User: The target is a Streptomyces anti-sigma factor antagonist.

Target sequence: MSHSHPHTRYPIPGGKKSVQHEQKGASQPIVIRVTGELDMDRAQALRVDLGEAIEAAPGSAAVTVDLSGLTFCDSSGLNVLLGARLHAQEAGHVLRLAGPPRQVLNLLEMTGAIALFPIDRTPPT

Starting minibinder: PPFYSLPFLQRIVVLYMLGEYEELREFVRKNGFGKEDFEKAIEYLEKRDPEFAEQLTRAYKEVYEN

The two are predicted to dock like this:
């Protein structure tokens, strides 16, 4: 599935799964899941994916980046999160982080970036 | 490779993004990170991480143009 609007989520006879959406409350918060390694090799693609999700978020909805599936994040990965925070702010959203692993928390603390993000200790849902 | 580490440069950008401009100025002053150091770091990053280089450019302007 691409991240642009060339695809719609229609049921397909014969069992192909659609991407599930979850929206919560009246503000309809958006959750973006990030899994695996966030390093220099993935940084560019993830910037695009996060940017598209942020731009798709309705109104002033909170945008949550679920980090609980991350297995590795380095300084290049942190720059993706910093850019996403700025992008969300410019688009009128608060960017939250959910479920950051200990290694990610340590990086956020070492750089002072922990003060830039509201952090939920557990992932949404 | 830049004279200063990436986490050091990230701290500069973080202080800028927090709006802690006096702390930003004090941080760069105490670490001897001058105008030429900003310019070299930005030039190095422009091809490697242009979005971060833009944020570092904004911090540079806050320190030296405000």
């Amino acid at each position: 599935m691409s991240h642009s609007h060339p695809h719609t989520r229609y049921p397909i006879p014969g069992g192909k799964k659609s991407v599930q959406h979850e929206q919560k409350g009246a503000s309809q918060p958006i959750v973006i899941r990030v899994t695996g390694e966030l390093d220099m090799d993935r940084a560019q693609a993830l910037r695009v994916d996060l940017g598209e999700a942020i731009e798709a978020a309705p109104g002033s909805a909170a945008v949550t980046v679920d980090l609980s599936g991350l297995t590795f994040c380095d300084s290049s990965g942190l720059n993706v999160l910093l850019g996403a925070r700025l992008h969300a702010q410019e688009a009128g959203h608060v960017l939250r982080l959910a479920g950051p692993p200990r290694q990610v928390l340590n990086l956020l603390e070492m750089t002072g970036a922990i003060a830039l993000f509201p952090i939920d200790r557990t992932p949404p849902t | 490779p830049p004279f200063y580490s990436l986490p050091f440069l990230q701290r500069i950008v973080v202080l800028y993004m927090l709006g802690e401009y006096e702390e930003l100025r004090e941080f760069v002053r105490k670490n001897g990170f001058g105008k030429e150091d900003f310019e070299k770091a930005i030039e190095y990053l422009e091809k490697r991480d242009p979005e971060f280089a833009e944020q570092l450019t904004r911090a540079y302007k806050e320190v030296y143009e405000n």

Expert: All structures and binding effects discussed here are computed predictions, not measurements.

User: The binder's F3 makes no lasting contact with the target. What is the net effect of F3E on binding?

Expert: A predicted gain, so F3E is kept. E3 has no steady partner either, which leaves the improvement unexplained by contacts.

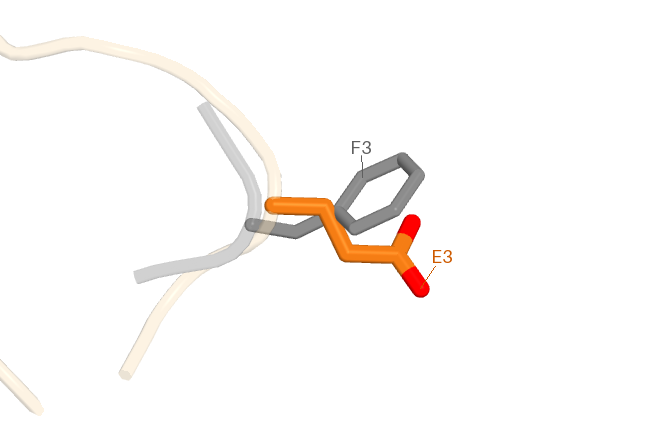
F3E, with the old side chain gray and the new one orange; target residues, otherwise blue, are too distant to appear. The close-ups each come from a single predicted structure, whose polar contacts are dashed; only those that persist from model to model count as bonds in the text.

User: In the binder's first helix, P7 grazes target S75, while Q10 lies against target L78 and hydrogen-bonds to N79 and the S75 backbone. P7L/Q10N binds about as well as the best design so far: true or false?

Expert: False; it is predicted to bind better, and both mutations stay. L7 rests on target M110, and its backbone hydrogen-bonds to S75. N10 keeps the L78 contact and backbone bond, trading the N79 bond for another to S75. Replacing proline frees a backbone NH, which may help, but neither mutation can be credited alone.

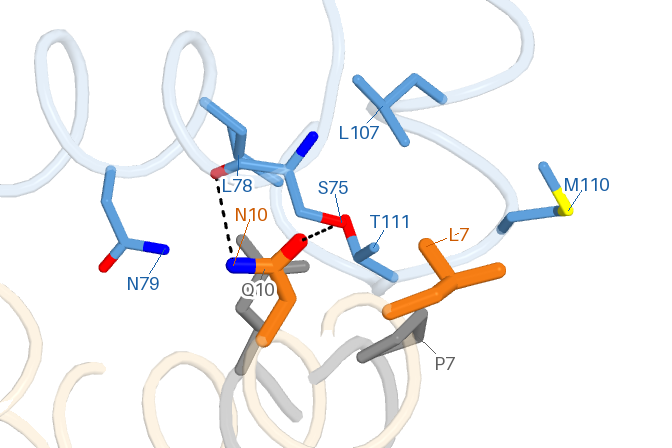
P7L/Q10N with target S75, L78, N79, L107, M110 and T111.

User: Binder V14 nestles among target L82, T111, G112, A113 and L116, and binder L18 touches A115 and L116. Would V14L/L18Y be preferred over the best design so far?

Expert: No, it is expected to bind far worse. No reliable bound arrangement emerges, so new contacts are unknown. Two larger side chains may overcrowd this mostly nonpolar patch.

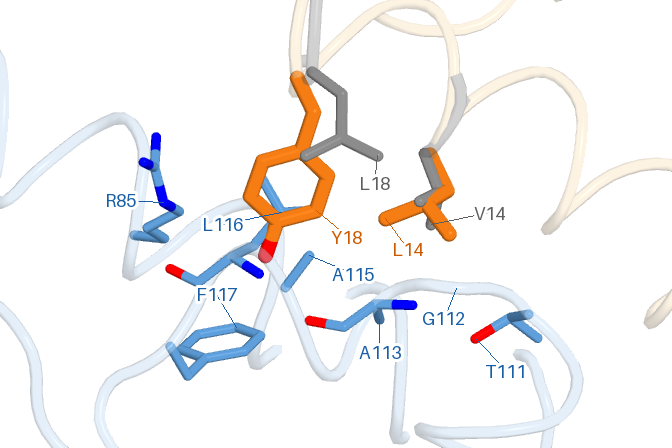
V14L/L18Y laid onto the earlier pose, near target residues including T111, G112, A113, A115 and L116.

User: Binder N10 hydrogen-bonds to target S75 and touches L78, while binder R58 brushes target L86. Is N10Q/R58L a stronger or weaker binder?

Expert: Much weaker, by prediction. Q10 bonds to target N79 and the S75 backbone but lacks the second S75 bond, and L58 has no steady partner. The shorter amide may fit better, though R58L could share the blame.

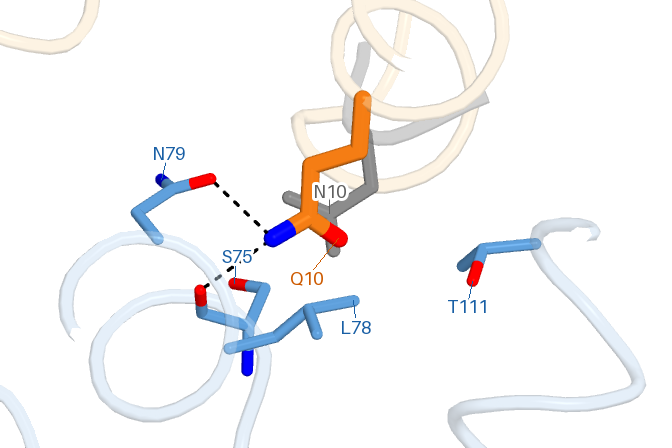
N10Q with target S75, L78, N79 and T111.

User: Binder L18 covers target A115 and L116, and binder R48 just reaches target M40. Does L18I/R48W impair binding?

Expert: Yes, modelled binding is impaired. W48 settles against target M40, but I18 retains only L116. Losing A115 may outweigh whatever the tryptophan adds, although the two effects are not separated.

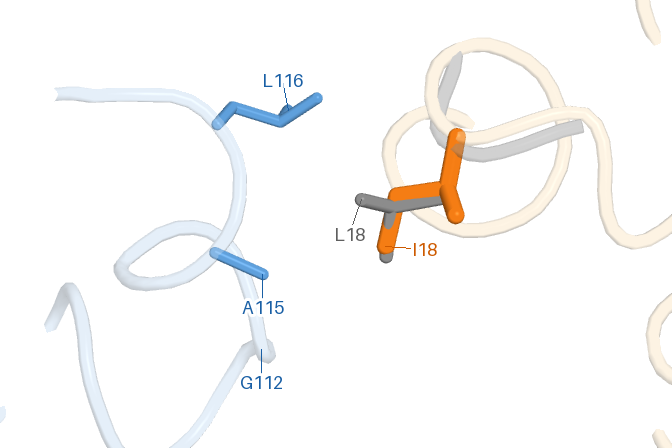
L18I with target G112, A115 and L116.

User: E51, in the binder's fourth helix, forms a salt bridge with target R47. What does E51D do to binding overall?

Expert: No net effect is predicted, and E51 stays. D51 keeps both the bridge and the packing against R47, suggesting that either acid is long enough.

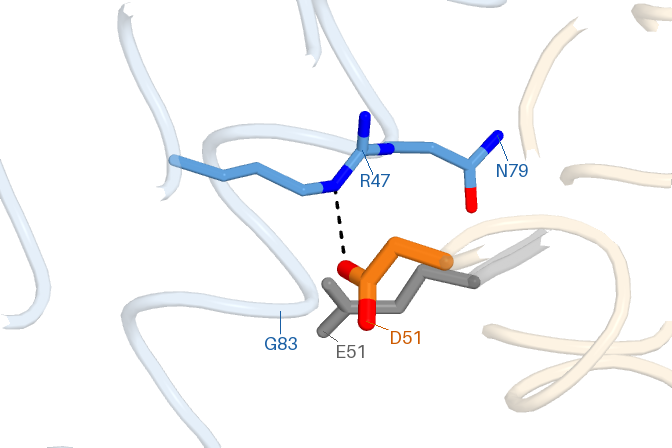
E51D with target R47, N79 and G83.

User: N10E/L18H changes the binder's amide at target S75 and L78 and its leucine at A115 and L116. True or false: binding stays about equal?

Expert: False; computed binding is far worse, with no dependable pose. A partly buried charge at position 10 or a polar ring on the nonpolar patch could each be costly.

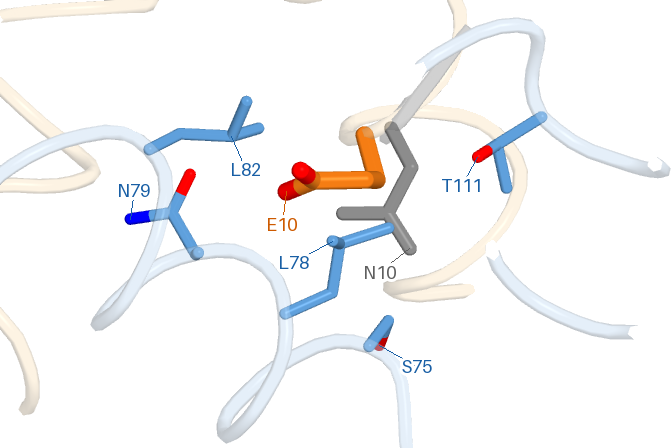
N10E with target S75, L78, N79, L82 and T111.

User: V14M alone replaces the valine among target L82, T111, G112, A113 and L116. Would this mutant be the better choice?

Expert: No, the best design so far is predicted to bind far better. M14 keeps those neighbors except G112. Binder N10 loses a bond to target S75, while it and binder Q55 gain bonds to N79. The longer side chain probably fits poorly and shifts the helix.

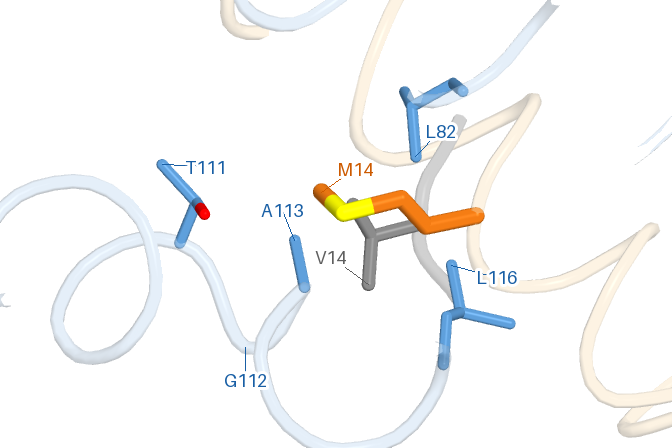
V14M with target L82, T111, G112, A113 and L116.

User: Binder N10 bonds to target S75, while binder Q55 has no persistent contact. Does N10L/Q55E come out stronger or weaker?

Expert: Far weaker in the predictions. L10 touches target S75, L78, N79, L82 and T111, and E55 bonds to N79, but binder V14 parts from target L82 and L116. Extra packing may be a poor substitute for the amide's hydrogen bonds, though E55 could also contribute.

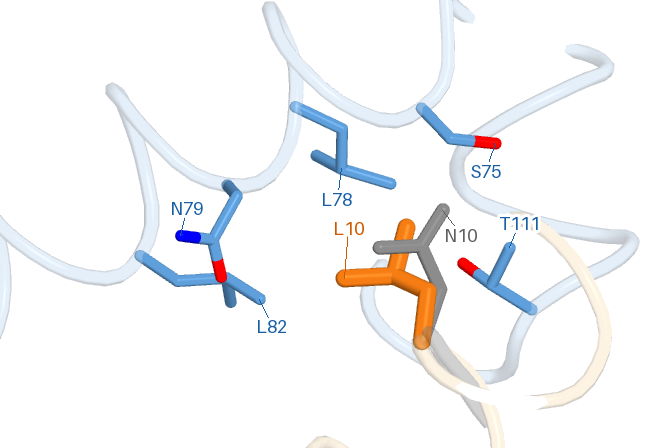
N10L with target S75, L78, N79, L82 and T111.

User: Neither S5 nor Y64 of the binder steadily touches the target. Does S5I/Y64F harm binding?

Expert: No, predicted binding improves, and both are carried forward. Neither new residue engages the target. Binder E3 gains hydrogen bonds to target S75 and nears the like-charged D74, while binder L7 and N10 lose their S75 bonds. The benefit is presumably indirect, and the contacts do not establish its source.

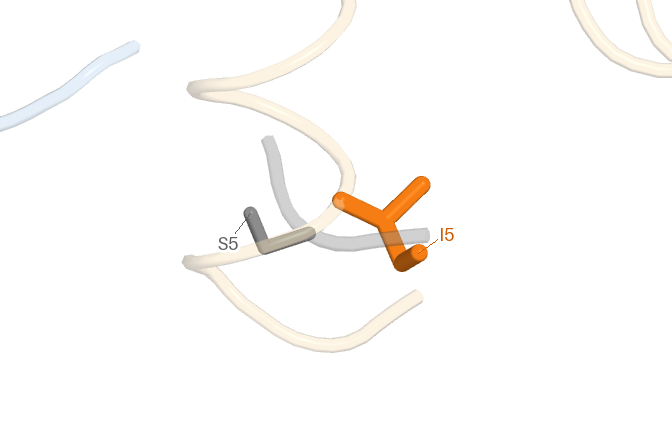
S5I, with no target residue near enough to draw.

User: V28, in the binder's second helix, also lacks a steady target contact. What is the net result of V28L?

Expert: A gain in modelled binding, making this the best design so far. L28 stays off the interface, yet binder L7 and N10 each regain a bond to target S75, and N10 reaches L82. Both pack less on S75, and binder D49 loses a bond to target N79. Leucine may adjust the binder's internal packing and so the seating of its first helix.

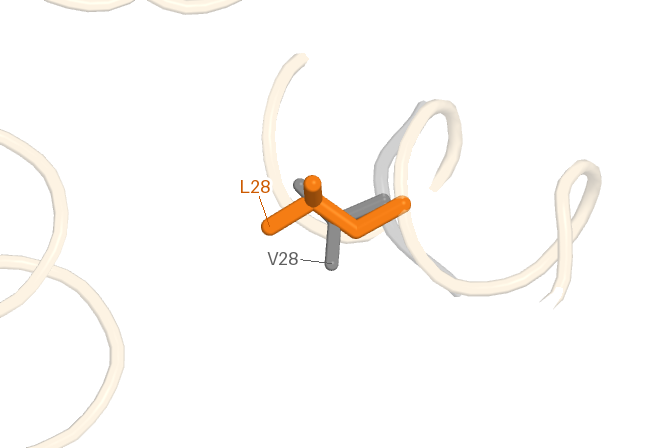
V28L, with the old binder laid onto the new pose and no target residue close enough to show.

User: Binder R11 leans on target T111, and binder V14 on L82, G112, A113 and L116. Is it true that R11K/V14D binds about equally?

Expert: No; it is expected to bind far worse, and its placement is uncertain. Burying aspartate in a nonpolar patch is the likelier cause, although R11K is not tested separately.

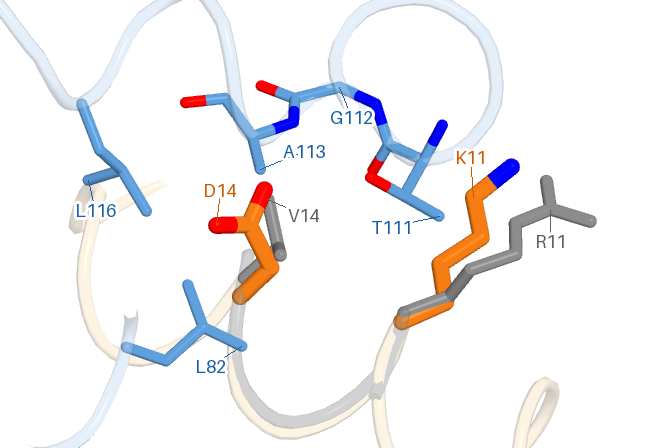
R11K/V14D laid onto the earlier pose, with target L82, T111, G112, A113 and L116.

User: Binder E3 now hydrogen-bonds to the side chain and backbone of target S75, close to the acidic D74. Would E3P be preferred?

Expert: No, its predicted binding is far poorer. P3 only skims S75. Binder N10 gains a bond to S75 but loses target N79 and L82, and binder R11 bonds to the target's T111 backbone. Glutamate's hydrogen bonds seem to be worth more than relief from charge repulsion, and proline may also distort the helix start.

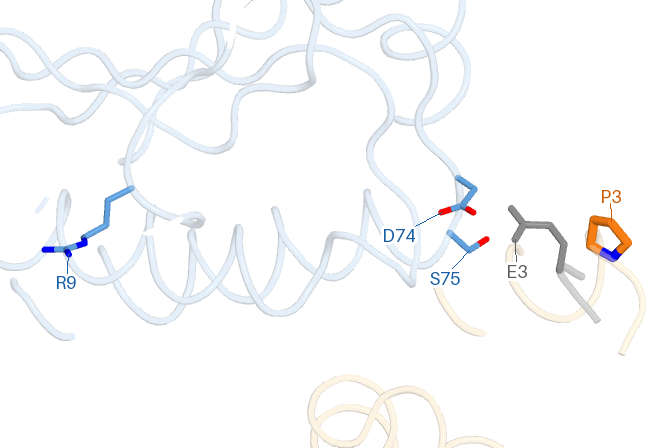
E3P with target R9, D74 and S75.

User: Binder R11 touches target T111, and D49, in a binder loop, forms a salt bridge with target R47. Is R11A/D49L stronger or weaker?

Expert: Weaker, as computed. A11 hardly reaches T111, and L49 exchanges the bridge for contact with target M40. Either loss could account for the decline.

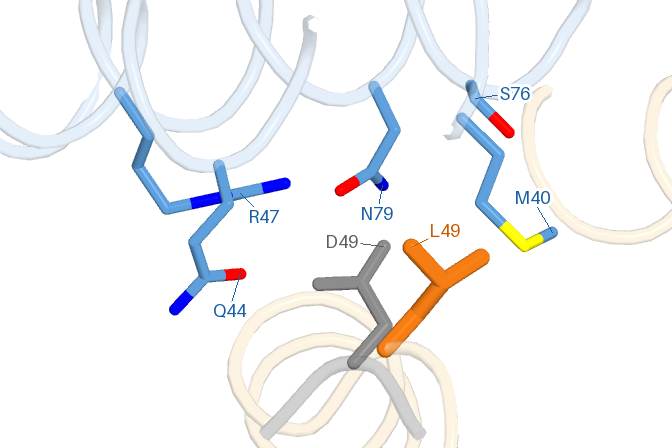
D49L with target M40, Q44, R47, S76 and N79.

User: Binder N10 now bonds to target N79 and the S75 backbone and touches L78 and L82; binder Y44 has no regular target partner. Does N10T/Y44H impair binding?

Expert: Yes, according to the prediction. T10 holds L78 and N79 but loses S75 and L82, while H44 stays out of contact. Threonine may be too short to span the site, though an effect of H44 on the fold is possible.

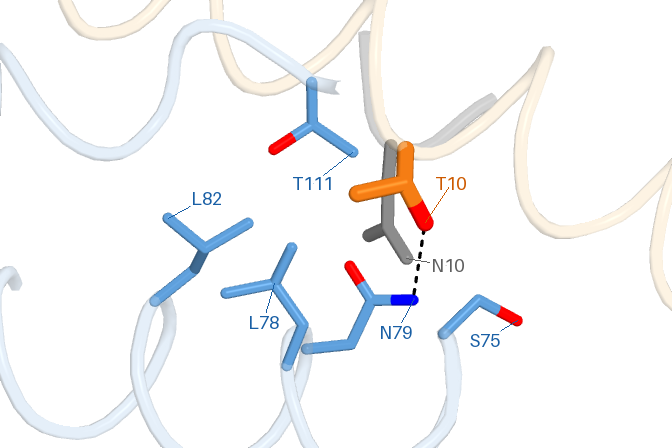
N10T with target S75, L78, N79, L82 and T111.

User: N10S alone replaces that same link between target S75 and N79. True or false: it binds on par with the best design so far?

Expert: False; it is modelled to bind worse. S10 retains only the N79 bond. Binder L7 and Q55 also lose their hydrogen bonds to the target, and binder V13 leaves target L82. Serine apparently lacks the reach to tie both sides together.

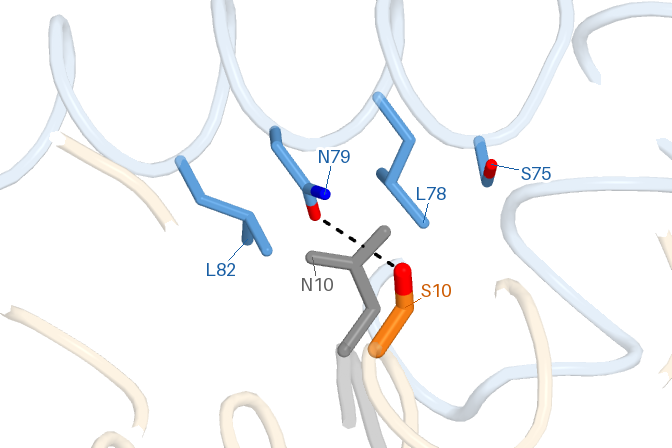
N10S with target S75, L78, N79 and L82.

User: Binder L18 sits on target A115 and L116. Would L18F be favored for engaging the target?

Expert: No, the best design so far is predicted to bind better. F18 touches the same two residues, so contacts do not explain the loss; leucine's shape may simply fit better.

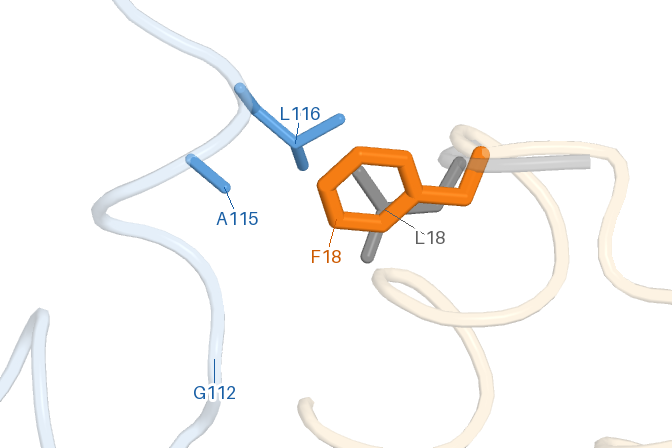
L18F with target G112, A115 and L116.

User: Which design is best overall, and what does this target want?

Expert: The best is F3E/S5I/P7L/Q10N/V28L/Y64F, which has a confidently modelled interface and is predicted to bind far better than the start.

Its sequence: PPEYILLFLNRIVVLYMLGEYEELREFLRKNGFGKEDFEKAIEYLEKRDPEFAEQLTRAYKEVFEN

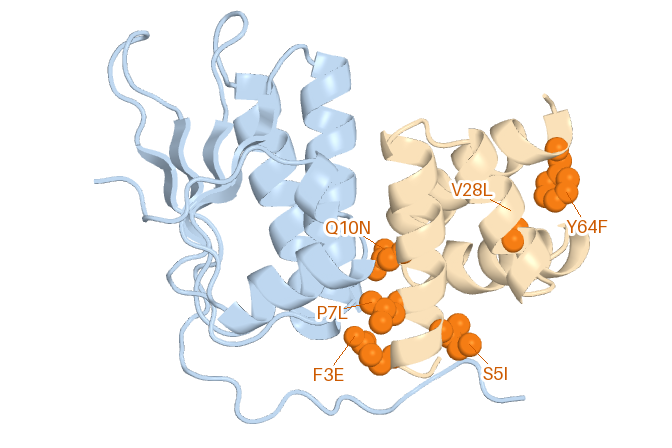
The final complex, with the target pale blue, the binder pale orange and side chains that differ from the start as orange spheres.

The predictions favor a first helix that serves two neighboring target surfaces. On the nonpolar one, around target L82, A113, A115 and L116, they favor compact valine at binder position 14 and leucine at 18, supported by V13 and M17. On the polar one, around target S75 and N79, they favor hydrogen bonding from glutamate at 3 and asparagine at 10. Leucine at 7 adds a backbone bond to S75 and covers target M110 and T111.

Beyond that helix, binder acids at 49 and 51 pair with target R47, with either acid serving at 51. Binder F52 and Q55 meet target N79, and binder R58 pairs with target E90. Positions off the interface deserve attention too, as V28L and S5I/Y64F show.

The predictions argue against larger or charged residues at 14, proline at 3, and rings or isoleucine at 18. Every mutant replacing N10 also fares worse. Several of these warnings rest on paired mutations, so the firmest are those against V14M, E3P, N10S and L18F.